# Mutating a minibinder against a Caulobacteraceae response regulator

The target is a response regulator from Caulobacteraceae, possibly a single domain of it.

Target sequence: MAVIAEEDVPSDPGRTLRVLAAEDHPVNRQVLTLLLGQVGIVPHIVEDGQQAVQAWRDGAVDGPWDLILMDVQMPVMDGPTAARLIREAERTGGCARVPIIALTANVMTHQLDDYRQAGMDGFVAKPIQVEALLSGIETALARRDAATPVARAAV

Starting binder: NARKLFIQLLEILQEVLEYLSEEDNEKLVKAQEKIENKEDQKEFAKFLKKIGEKYKEEYPDMPEFQELKDIAEELIKELEKELEENQ

All structures and binding effects described here are computed predictions, not laboratory measurements.

## Along the binder's first helix

What happens when binder Glu11 is mutated to Asp?

Result: Computed binding goes down sharply. Glu11 rests against target Gln129 and hydrogen bonds to the backbone of target Val130, whereas the mutant has no reliable pose. Asp keeps the charge but is a carbon shorter, so it may not reach that backbone.

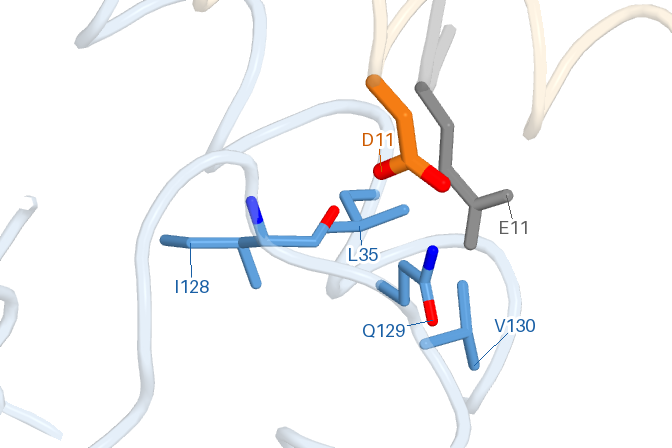
Glu11 to Asp near target Gln129 and Val130, with the old side chain gray, the new one orange and target residues blue. The close-ups each come from a single predicted structure, whose polar contacts are dashed; only those that persist from model to model count as bonds in the text.

How does binder Gln14 to Trp fare?

Result: The predicted effect is negative. Gln14 touches target Val31, Pro127 and Ile128 and hydrogen bonds to the Ile128 backbone. Trp adds contact with target Asn28, Leu32 and Lys126 but gives up the bond, which the extra surface apparently cannot replace.

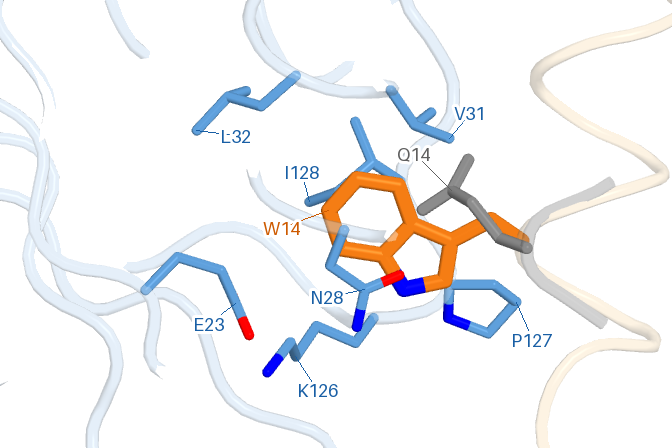
Gln14 to Trp among target Asn28, Val31, Pro127 and Ile128.

What does binder Arg3 to Gly do?

Result: Computed binding is about the same. Arg3's hydrogen bond to the backbone of target Gln38 disappears, as does binder Phe6's contact with that residue. This end of the helix seems to contribute little.

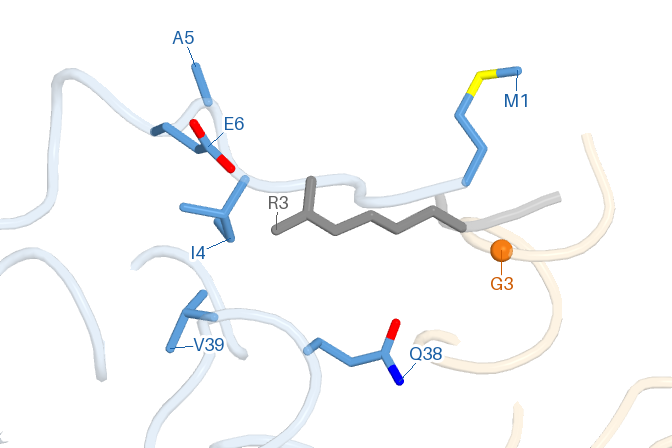
Arg3 to Gly near target Gln38 and Val39.

What if binder Arg3 to Tyr is combined with Leu10 to Trp?

Result: The modelled interface deteriorates. Tyr3 lies against target Ile4 and Gln38 without Arg's hydrogen bond. Leu10 sits on target Leu34 and Leu35, while Trp leaves Leu35 and reaches Val27, Gln30 and Val31. The binder shifts, and its Phe6, Ile7 and Gln32 lose contacts. The bulky ring may force that move, though neither mutation is tested alone.

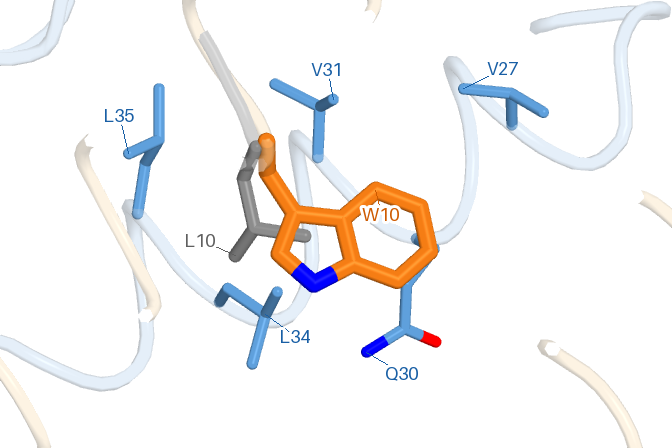
Leu10 to Trp beside target Val31, Leu34 and Leu35.

## The binder's second helix and beyond

What comes of binder Ile35 to Tyr with Gln41 to Lys?

Result: The predicted effect is neutral. Tyr35, in a loop, covers target Leu34 as Ile did. In the third helix, Gln41 only grazes target Gln38, and Lys finds no lasting partner. Binder Gln32 slips off target Leu34 at no evident cost. The original binder stays the running best.

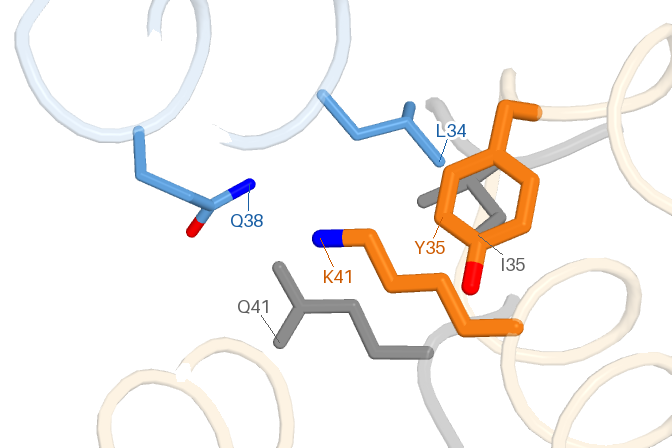
Ile35 to Tyr and Gln41 to Lys with target Leu34 and Gln38.

How does the model respond to binder Leu28 to Asn?

Result: The mutant is far less likely to bind, by the model. Leu28 makes a hydrophobic contact with target Val27, and with Asn the binder cannot be placed confidently. A small polar amide is probably a poor cover for valine's methyl groups.

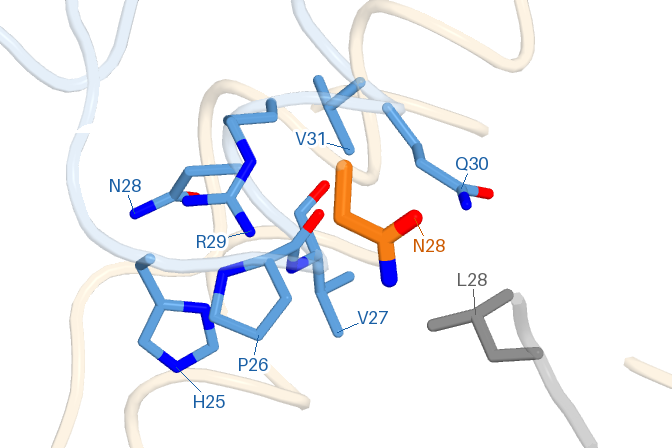
Leu28 to Asn near target Pro26 and Val27, with the mutant laid onto the earlier pose.

## The first helix and the target's loops

What follows from binder Glu11 to His?

Result: Computed binding barely moves. His keeps the contact with target Gln129 and the bond to the Val130 backbone, and also hydrogen bonds to Gln129. Alongside the Asp mutant, this suggests that reach matters more than negative charge.

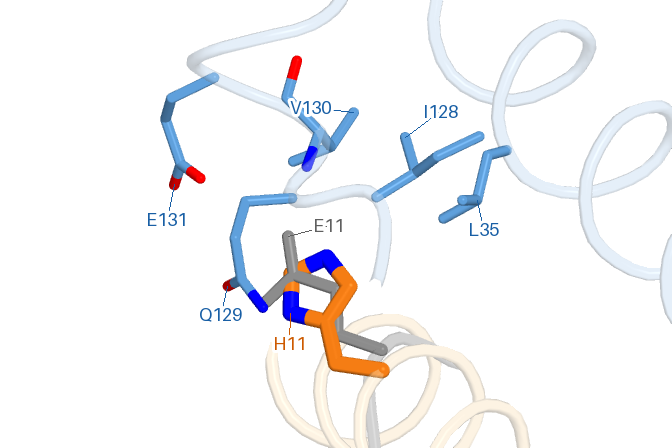
Glu11 to His beside target Gln129 and Val130.

What about binder Arg3 to Leu together with Leu13 to Trp?

Result: The predicted effect is strongly negative. No dependable pose remains to show what replaces Arg3's bond to target Gln38 or Leu13's contact with target Val31. Since position 3 tolerates Gly, crowding by Trp13 is the likelier cause, but this is an inference.

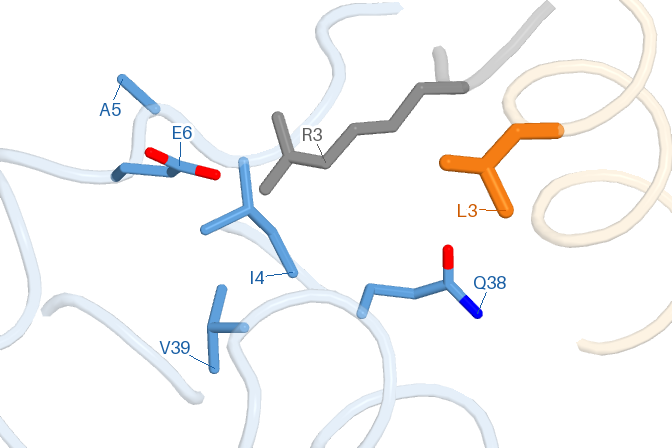
Arg3 to Leu near target Ile4, Gln38 and Val39.

What changes with binder Leu17 to Val?

Result: The modelled interface improves greatly. Leu17 touches target Val27, while Val touches both Val27 and the loop residue His25. Binder Gln32 also gains a hydrogen bond to the target's Val27 backbone. The shorter side chain may let both helices settle more snugly. This mutant becomes the running best.

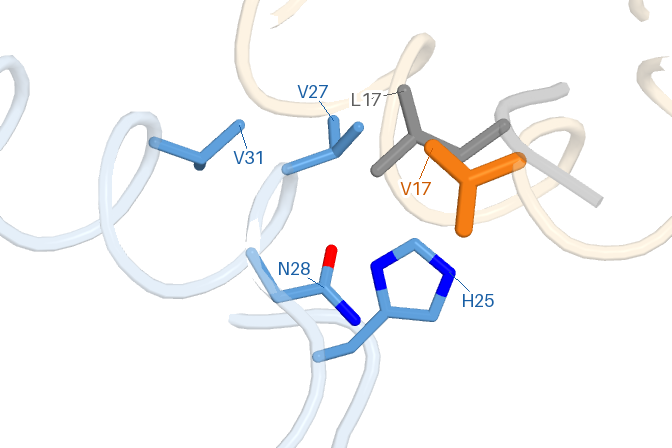
Leu17 to Val beside target His25 and Val27.

How do binder Ile12 to Leu and Glu15 to Thr do together?

Result: Computed binding goes up, and both mutations join the running best. Position 12 has no regular contact with the target before or after, and Thr15 leans on target Pro127 as Glu did. The contacts do not explain the gain or show which mutation supplies it.

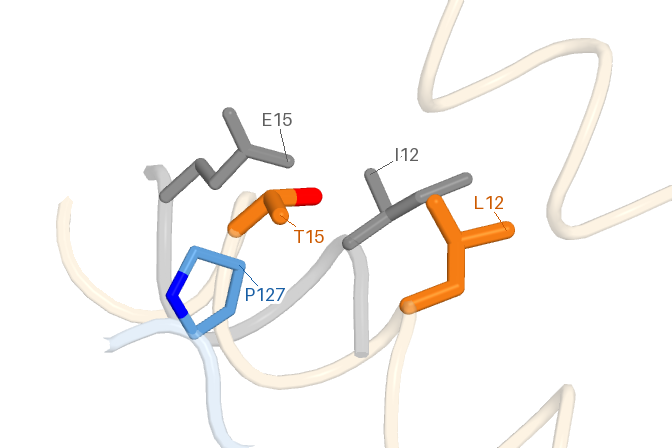
Glu15 to Thr and Ile12 to Leu, shown with target Pro127.

## Around the target's helical face

What is the effect of binder Phe6 to Glu with Leu28 to Met?

Result: By the model, this mutant is much less likely to bind. Phe6 lies against target Gln38, whereas Glu merely brushes target Leu34. Met28 keeps Leu's contact with target Val27. Binder Arg3 and Gln32 lose their bonds to the target backbone, and Thr15 leaves target Pro127. A charge beside a hydrophobic patch could unsettle the fit, but Met may share the blame.

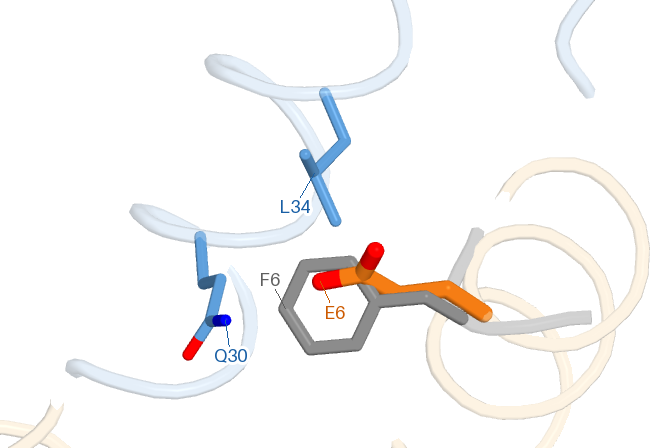
Phe6 to Glu near target Gln30 and Leu34, with the old binder laid onto the new pose.

Where does binder Glu36 to Ile lead?

Result: The modelled interface is essentially unchanged. Neither side chain at this loop position touches the target consistently, so the added hydrophobic surface presumably has nothing to cover.

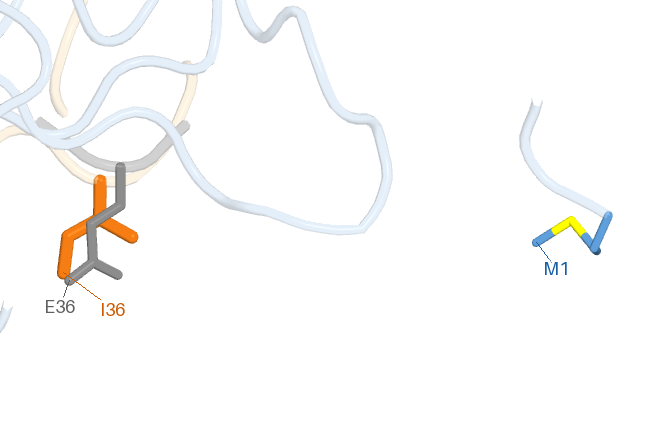
Glu36 to Ile, shown with target Met1.

What happens with binder Leu13 to Ile and Gln14 to Lys?

Result: Computed binding falls steeply, and the pose becomes uncertain. In the running best, Leu13 contacts target Val27 and Val31, and Gln14 bonds to the target's Ile128 backbone. Ile branches closer to the helix, and Lys swaps a neutral amide for a charge, so either could spoil the fit.

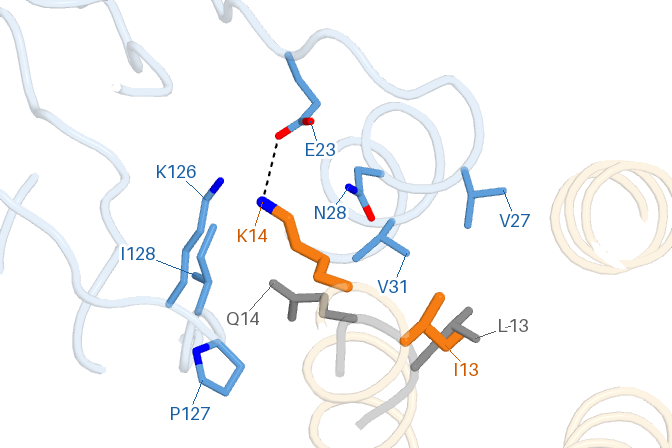
Gln14 to Lys and Leu13 to Ile near target Val27, Val31 and Ile128.

## The ends of the first helix's binding face

How does binder Arg3 to Trp with Val17 to Asn compare?

Result: The predicted effect is negligible. Arg3 now bonds to both the backbone and side chain of target Gln38, and Trp keeps only the side-chain bond. Asn17 preserves Val's contacts with target His25 and Val27 and adds a hydrogen bond to target Asn28. Binder Ile7 gains target Leu35, while binder Phe6, Thr15 and Ile35 lose contacts. The changes may offset one another, and Val17 stays.

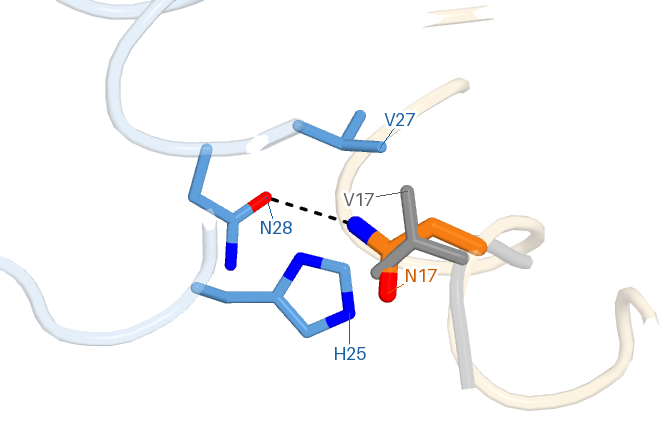
Val17 to Asn beside target His25, Val27 and Asn28.

And binder Arg3 to His with Val17 to Gly?

Result: The modelled interface deteriorates. His3 hardly reaches target Gln38, and Gly17 leaves target Val27 and only skims His25. Binder Ile7 gains target Leu35, but Leu13 and Gln32 lose their hold on target Val27, and Thr15 on target Pro127. Removing the side chain at 17 is the more plausible cause, though it is not isolated.

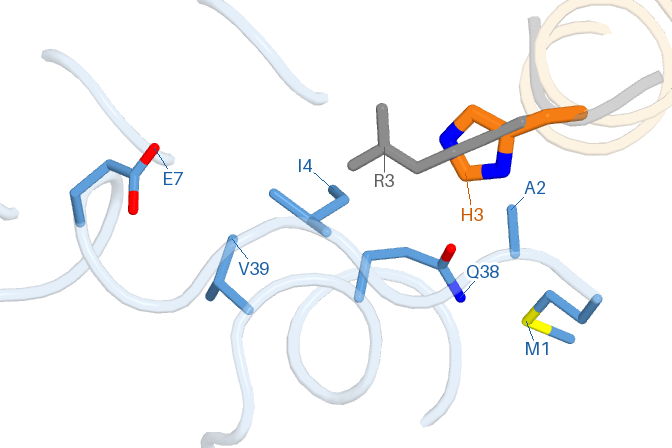
Arg3 to His near target Gln38 and Val39.

What does binder Arg3 to Lys do on its own?

Result: Computed binding holds steady. Lys keeps the positive charge but makes only glancing contact with target Gln38, again suggesting that Arg's hydrogen bonds are dispensable.

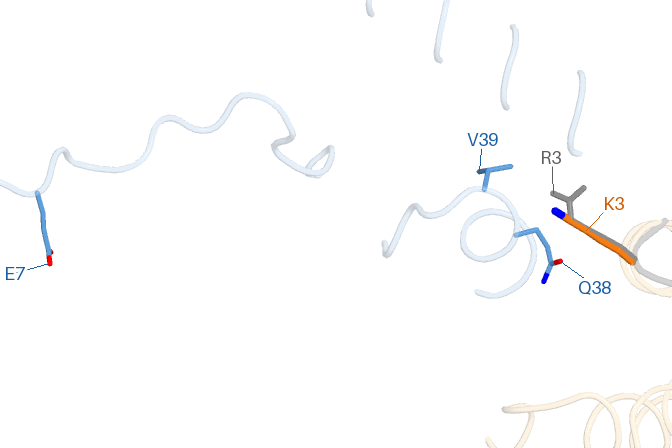
Arg3 to Lys near target Glu7 and Gln38.

What about binder Arg3 to Gln?

Result: The mutant is about as likely to bind, by the model. Gln bonds to the side chain of target Gln38 but not its backbone. The positive charge seems unnecessary too, and the running best retains Arg3.

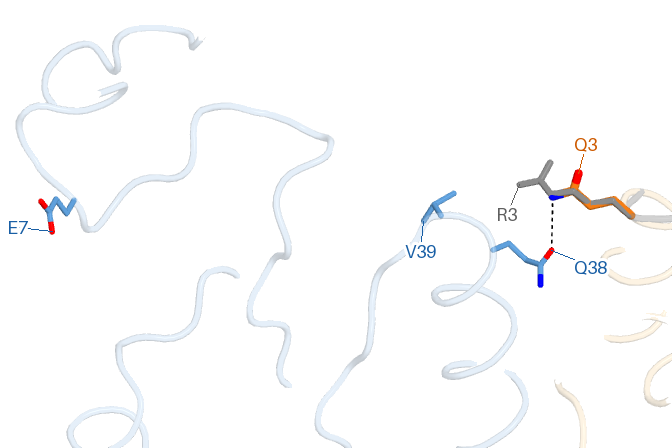
Arg3 to Gln near target Glu7 and Gln38.

## The second helix opposite target Gln30

What comes of binder Gln32 to Met with Glu33 to Lys?

Result: The predicted effect is positive, and both mutations are kept. Met32 gives up Gln's bond to the backbone of target Val27, but still touches target Gln30 and Leu34 and adds Val31. Lys33 settles against target Gln30, which Glu scarcely met. Fuller packing may outweigh the lost bond, though the credit cannot be divided between the mutations.

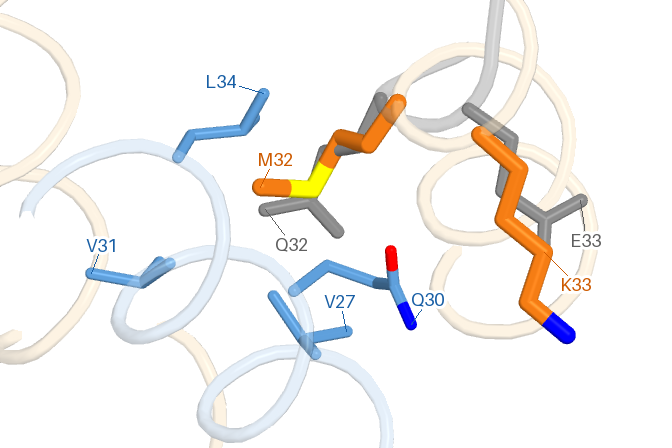
Gln32 to Met and Glu33 to Lys beside target Gln30, Val31 and Leu34.

## The whole interface

The best design overall carries Ile12 to Leu, Glu15 to Thr, Leu17 to Val, Gln32 to Met and Glu33 to Lys. It has a confidently modelled interface and is predicted to be far more likely to bind than the starting binder.

Final binder: NARKLFIQLLELLQTVVEYLSEEDNEKLVKAMKKIENKEDQKEFAKFLKKIGEKYKEEYPDMPEFQELKDIAEELIKELEKELEENQ

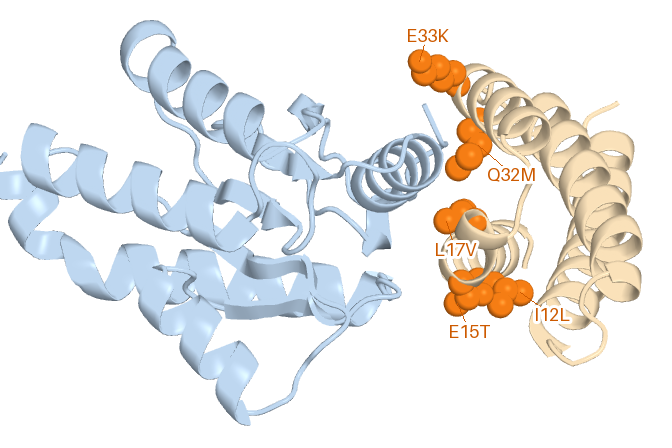
The final complex, with the target pale blue, the binder pale orange and the side chains that differ from the start as orange spheres.

What does this target want from a binder?

The predictions favor covering the target's hydrophobic stripe of Val27, Val31, Leu34 and Leu35 with medium-sized nonpolar side chains, here binder Leu10, Leu13, Leu28 and Met32. Binder Phe6, Ile7, Val29, Lys33 and Ile35 pack around it. Beside target His25 and Val27, binder position 17 does best with a compact side chain: Val gives the largest predicted gain, and Asn is tolerated in a paired mutant.

Along the target's loop from Pro127 to Gln129 and the adjoining Val130, the model prefers polar side chains that reach the backbone: Gln at binder position 14, and Glu or His at 11. Binder positions 3 and 36 appear more forgiving.

The predictions argue against Asp11, Trp14 and Asn28 in the binder. Less certainly, since they appear only in pairs, they also discourage Glu6, Trp10, Trp or Ile at 13, Lys14 and Gly17.